Researcher: The target is a DUF7793 domain-containing protein from Flavobacteriaceae.

Target sequence: MDYDYENKYAGYKLRDRILYITFKKSLNITYDVARKLVQDRLRFQSFSNFDVICDISDVKSIQSEARTYLSTYGSNLLANVALVSTNATVYTMALFYIRINNPKAPTRLFKSINEAIDYIKSIKKL

Starting binder sequence: QILVPWDSLSPEARRKAEEAFREFPGDIPRPAVLELIQAALDGGTPEDREFAHAFQVLLHEAEERQ

The predicted pose of the binder on its target:
């Protein structure tokens, strides 16, 4: 996988003005992990606003405190968010996140990266 | 497990659970979904718990129709 930037937890790539984020295998998202993910994202974005496609398929778990953080402060500088999971358990985890935490940035969930790309392109008026 | 009565749950929790249940993948392993429900019940906010109770009722009713 060719990323523009990566840390222990995720890879980040900017392509055609869409920010792609892919979480590493078996990631447990604690509050501290969520803070690091967001800090690195904001620096990678050069503090500019982007639509995001985030592949969460390999996430293993997420703490309640991390969900609260990601849905509030952790949503800064995200325009539209497309979450992608090919894993049904992770997909259900994301459904709970969206419905419980109501993330600050508009968030949709998809079963494939291609569906997410189509969605983001459909809402961009370029 | 003991189900909370549907009518005792807030209209918002019921609505959110119905939306999630319509999008819910049918092929998820039952132990995995039960773990997600239990986590929301054990460590969640009152809002998390109401949603989890509502989703549990919907899951139970769907299984009873099988």
């Amino acid at each position: 996988m060719d990323y523009d930037y990566e840390n222990k937890y995720a890879g980040y790539k900017l392509r055609d003005r869409i920010l792609y984020i892919t979480f590493k295998k078996s990631l447990n998202i604690t509050y501290d992990v969520a803070r690091k993910l967001v800090q690195d994202r904001l620096r990678f974005q050069s503090f500019s606003n982007f639509d995001v496609i985030c592949d969460i398929s390999d996430v293993k778990s997420i703490q309640s405190e991390a969900r609260t953080y990601l849905s509030t402060y952790g949503s800064n500088l995200l325009a539209n968010v497309a979450l992608v999971s090919t894993n049904a358990t992770v997909y259900t985890m994301a459904l709970f996140y969206i419905r419980i935490n109501n993330p600050k940035a508009p968030t949709r969930l998809f079963k494939s990266i291609n569906e997410a790309i189509d969605y983001i392109k459909s809402i961009k008026k370029l | 497990q003991i189900l909370v009565p549907w009518d005792s749950l807030s209209p918002e929790a019921r609505r959110k659970a119905e939306e999630a249940f319509r999008e819910f993948p049918g092929d998820i392993p039952r132990p995995a979904v039960l773990e997600l429900i239990q986590a929301a019940l054990d460590g969640g906010t009152p809002e998390d718990r109401e949603f989890a109770h509502a989703f549990q009722v919907l899951l139970h009713e769907a299984e009873e129709r099988q």

Modeller: All structures and binding effects here are predictions, so experiments might show something different.

Researcher: What does F51E, in the binder's third helix, do?

Modeller: It is predicted to weaken binding. F51 rests against target F96, R99 and I100, whereas the mutant cannot be placed reliably on the target. A charged carboxylate is probably a poor substitute for an aromatic ring on this largely hydrophobic patch.

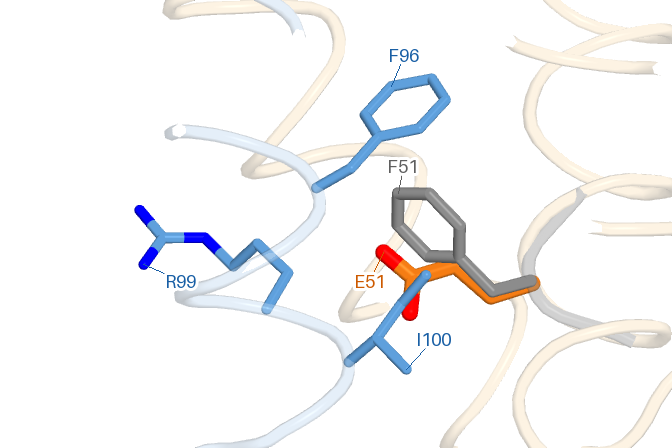
F51E overlaid on the earlier complex, with the old side chain gray, the new one orange, and target F96, R99 and I100 blue. Dashes in these pictures mark polar contacts in a single prediction; the text counts only contacts that most of the models share.

Researcher: And A20G, in the first helix?

Modeller: Predicted binding is reduced. A20 only grazes target L95 and R99, yet with glycine no dependable complex emerges. Glycine's flexibility may destabilize the helix, beyond the loss of those light contacts.

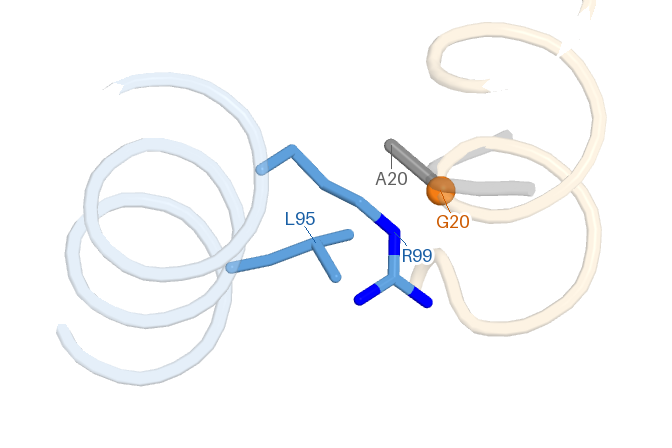
A20G beside target L95 and R99.

Researcher: What about I37R in the second helix together with D48L in the third?

Modeller: The pair underperforms in silico. Binder I37 brushes target F96, while binder D48 forms a salt bridge with target R67 and touches I100. The mutant's placement is uncertain. Either adding charge near a hydrophobic surface or removing the bridging acid could be responsible.

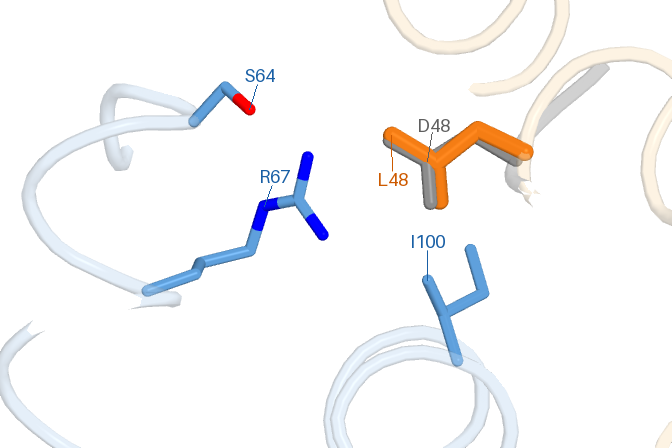
D48L superimposed on the earlier complex, with target S64, R67 and I100.

Researcher: How does A20E fare with F55W, in the third helix?

Modeller: The calculation disfavors it. Binder A20 lies close to target L95 and R99, and binder F55 meets target F96, but the mutant has no clear bound arrangement. Both replacements are larger, so crowding at either site is plausible.

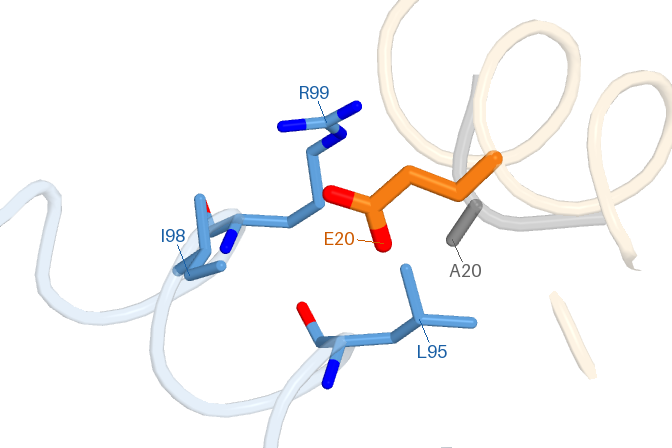
A20E laid over the earlier complex, near target L95, I98 and R99.

Researcher: What happens with E35V, in the second helix?

Modeller: It is predicted to bind far more tightly, and becomes the best design so far. Neither side chain makes a lasting target contact. Elsewhere, binder A20 gains contact with target F96, and binder F24 loses target T92. These shifts don't readily explain so large an effect.

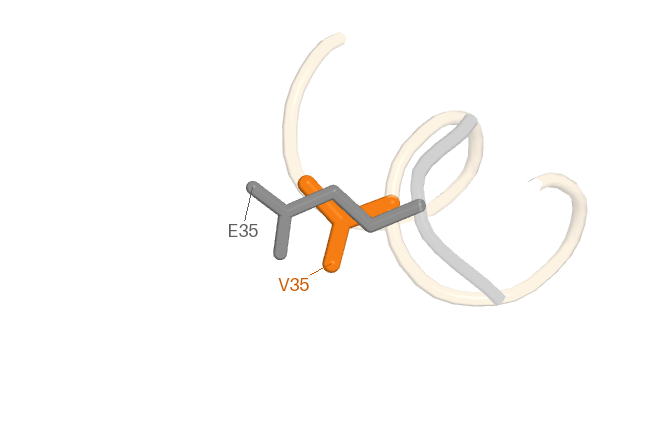
E35V, with no target residue near enough to show.

Researcher: Building on E35V, what about I37V with the loop mutation T45D?

Modeller: Predicted binding is greatly reduced. Binder V37 settles against target F96, where isoleucine had no consistent contact in this background. Binder D45 hydrogen-bonds to target S64, which threonine only skimmed. Both look helpful, so the contacts leave the loss unexplained.

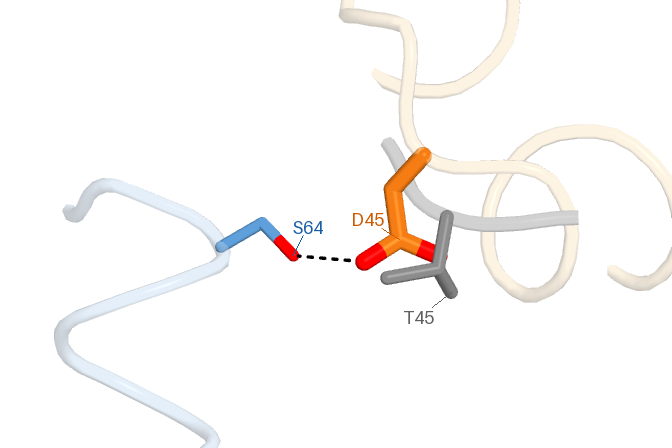
T45D next to target S64.

Researcher: And P25I, in the loop after the first helix?

Modeller: It is strongly disfavored by the calculation. P25 sits against target A88 and Y91, and the isoleucine mutant finds no convincing fit. Since both residues are nonpolar, proline's shape and its restraint of the backbone may be what matters.

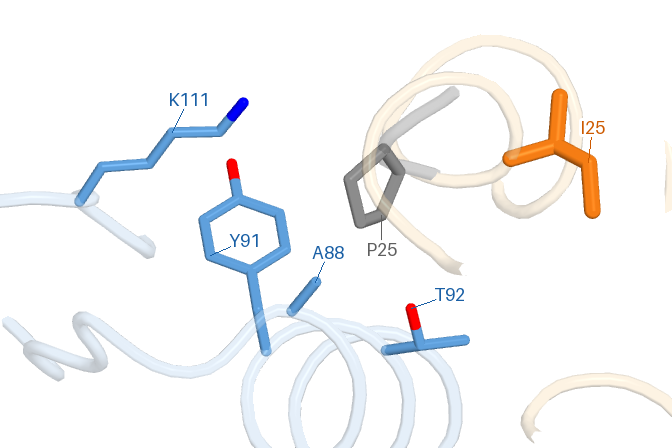
P25I overlaid on the earlier complex, among target A88, Y91, T92 and K111.

Researcher: What do D48W and F51L do together?

Modeller: This mutant is predicted to bind far more weakly. Binder D48 has a hydrogen bond to target S64 and a salt bridge to R67, and binder F51 covers target F96 and I100. The mutant yields no trustworthy complex. Tryptophan cannot supply the charge and leucine offers less surface than phenylalanine, so either may contribute.

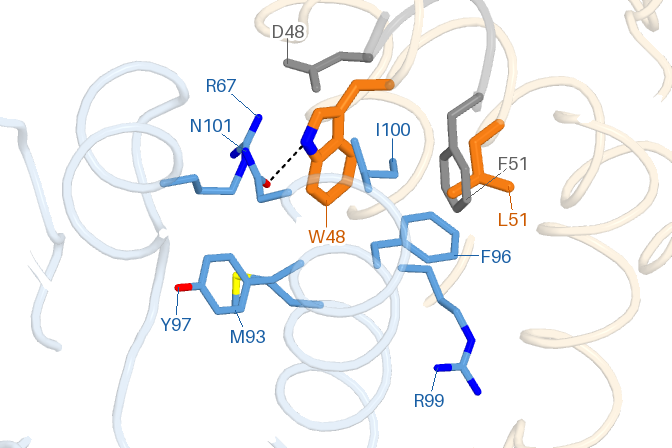
D48W and F51L, with target residues including R67, F96 and I100.

Researcher: How about L36A, in the second helix?

Modeller: It outperforms the best design so far in silico and is carried forward with E35V. Leucine touches target T89, T92 and M93, and alanine keeps T92 and M93. In the binder's loop, F24 gains target L95, P25 gains K111 and I28 gains Y91. Meanwhile binder E19, A20 and E23 lose their packing against target R99, F96 and L95, respectively. The smaller side chain may let the binder settle differently.

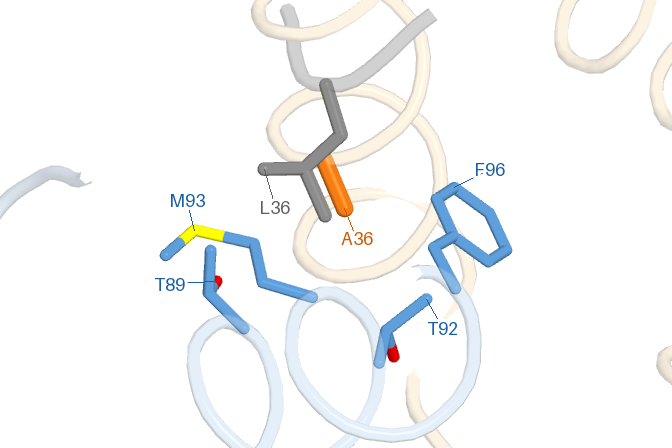
L36A facing target T89, T92, M93 and F96.

Researcher: What does E47D, in the third helix, change?

Modeller: Predicted binding is essentially unchanged, and the mutation is not kept. Glutamate just reaches target I100, while the shorter aspartate has no persistent contact. With the charge preserved, there seems little to lose at this peripheral position.

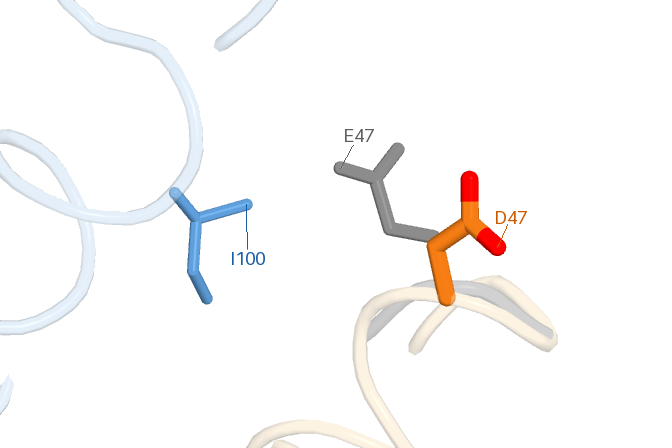
E47D near target I100.

Researcher: And the loop mutation D27L combined with D48S?

Modeller: Together they are predicted to weaken binding. Binder D27's salt bridge to target K111 disappears, and serine replaces the bridge to target R67 with a hydrogen bond. The binder's G43 backbone gains a hydrogen bond to target S64 and its F51 reaches target R99, but its K16 and F24 lose target I100 and L95. Lost charge pairing is a likely cause, though neither mutation can be singled out.

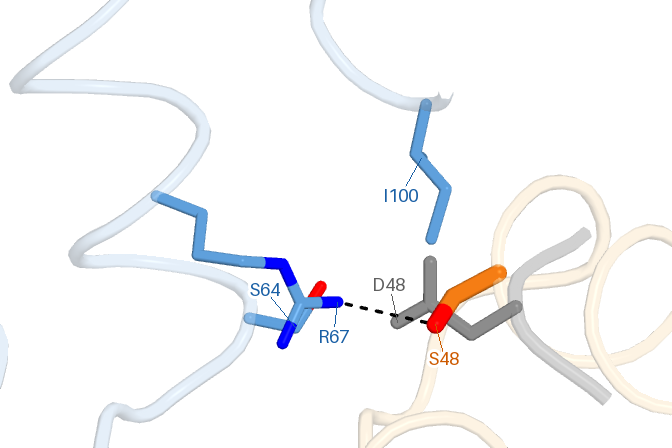
D48S with target S64, R67 and I100.

Researcher: What about I28F, in the loop, with V35S?

Modeller: The calculation finds little difference, so neither is retained. Binder I28 contacts target Y91, and phenylalanine adds A88 and K111. Binder V35 now leans on target T89, which serine hardly reaches. A gain might offset a loss, or both mutations might be neutral.

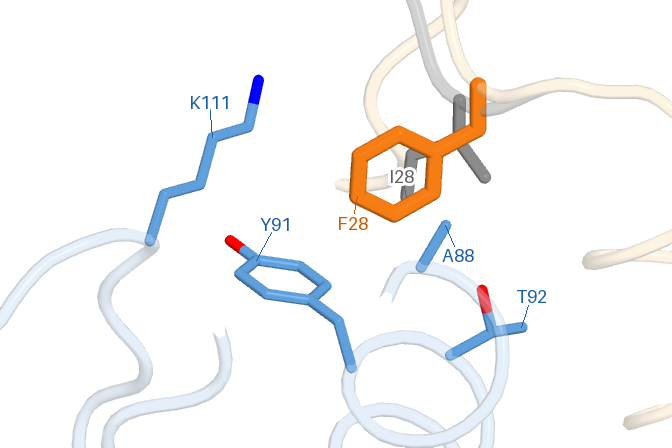
I28F amid target A88, Y91, T92 and K111.

Researcher: How does I28Q do alone?

Modeller: It underperforms in silico. Glutamine contacts target A88 instead of Y91, and binder P29 also reaches A88. The polar amide probably suits the tyrosine ring less well than a hydrophobic side chain does.

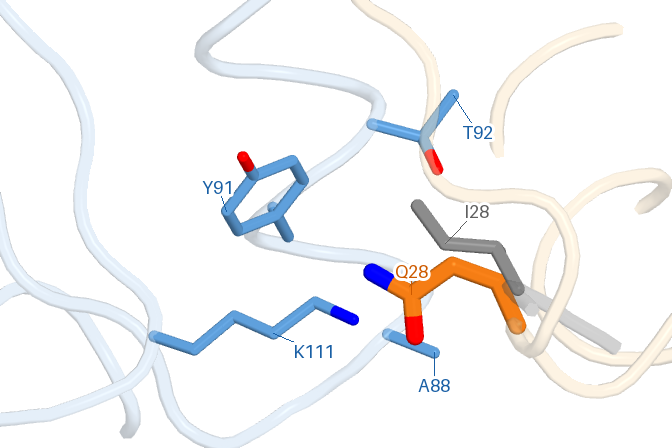
I28Q alongside target A88, Y91, T92 and K111.

Researcher: And I28L?

Modeller: Predicted binding stays about level, so isoleucine remains. Leucine keeps target Y91 and adds A88, while binder P29 and F51 gain target A88 and R99, respectively. Across these mutants, holding a hydrophobic group against Y91 appears to matter more than adding contacts.

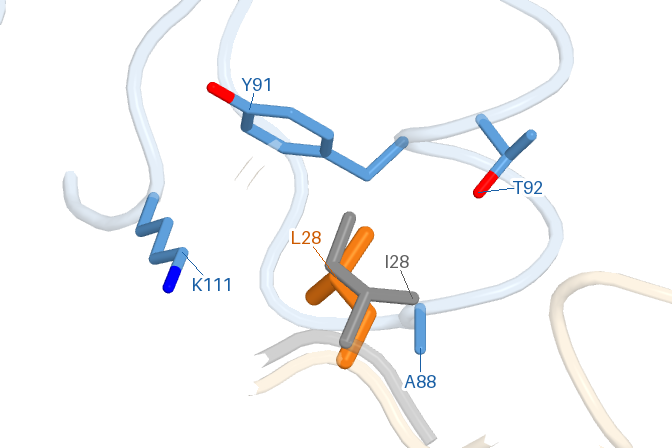
I28L beside target A88, Y91, T92 and K111.

Researcher: What does A20E do by itself in the best design so far?

Modeller: It is disfavored by the calculation. Alanine touches target R99, and glutamate keeps that contact, adds a salt bridge to it and reaches F96. Binder E19 also bridges to R99, and binder F24 gains target T92. However, binder K16 loses target I100, and binder P25 trades target Y91 and K111 for L95. Accommodating the longer side chain may cost more than the new salt bridges return.

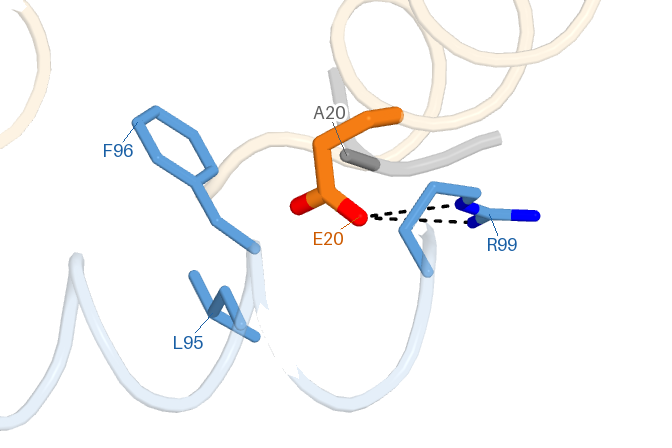
A20E with target L95, F96 and R99.

Researcher: What about F24L in the loop with A40L in the second helix?

Modeller: The pair is predicted to strengthen binding, and both are kept. Binder L24 preserves phenylalanine's contact with target L95. Binder A40 has no stable contact, whereas L40 reaches target F96 and I100, and binder I28 also gains target A88. Fuller coverage of the hydrophobic patch is a plausible reason, but neither mutation appears alone.

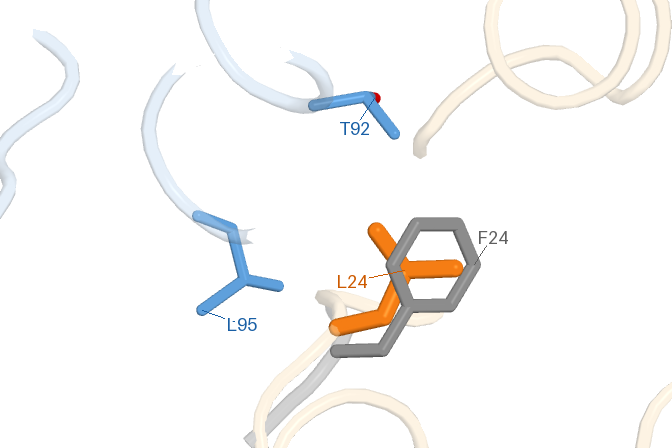
F24L near target T92 and L95.

Researcher: Which design is best overall?

Modeller: The one carrying F24L, E35V, L36A and A40L. It is predicted to bind far more tightly than the start, with a confidently modelled interface.

Its sequence: QILVPWDSLSPEARRKAEEAFRELPGDIPRPAVLVAIQALLDGGTPEDREFAHAFQVLLHEAEERQ

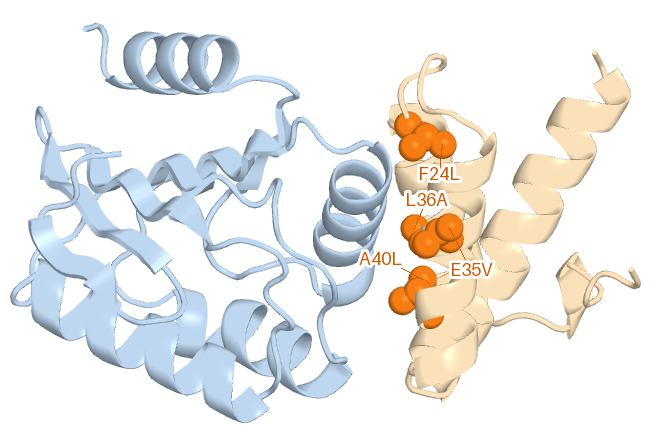
The whole final complex, with the target pale blue, the binder pale orange and the mutated side chains as orange spheres.

Researcher: What does this target want from a binder?

Modeller: The predictions favor hydrophobic coverage of target F96 and I100 by binder L40 and F51, with I37 and F55 also meeting F96. Binder A32 and V35 lie against target T89, and alanine is preferred to leucine at binder position 36, facing target T92 and M93. In the binder's loop, they favor proline at 25 and a hydrophobic residue at 28 against target Y91, with L24 on target L95.

Around this surface, the favored design pairs acids with the target's basic residues: binder E23 with R99, D27 with K111, and D48 with R67. Every mutant lacking D48 underperforms in silico, though each carries another mutation too.

The predictions argue against glutamate at binder position 51, glycine or glutamate in place of A20, isoleucine at 25 and glutamine at 28. They also caution against choosing by contacts alone, since a new hydrogen bond or salt bridge can accompany weaker predicted binding.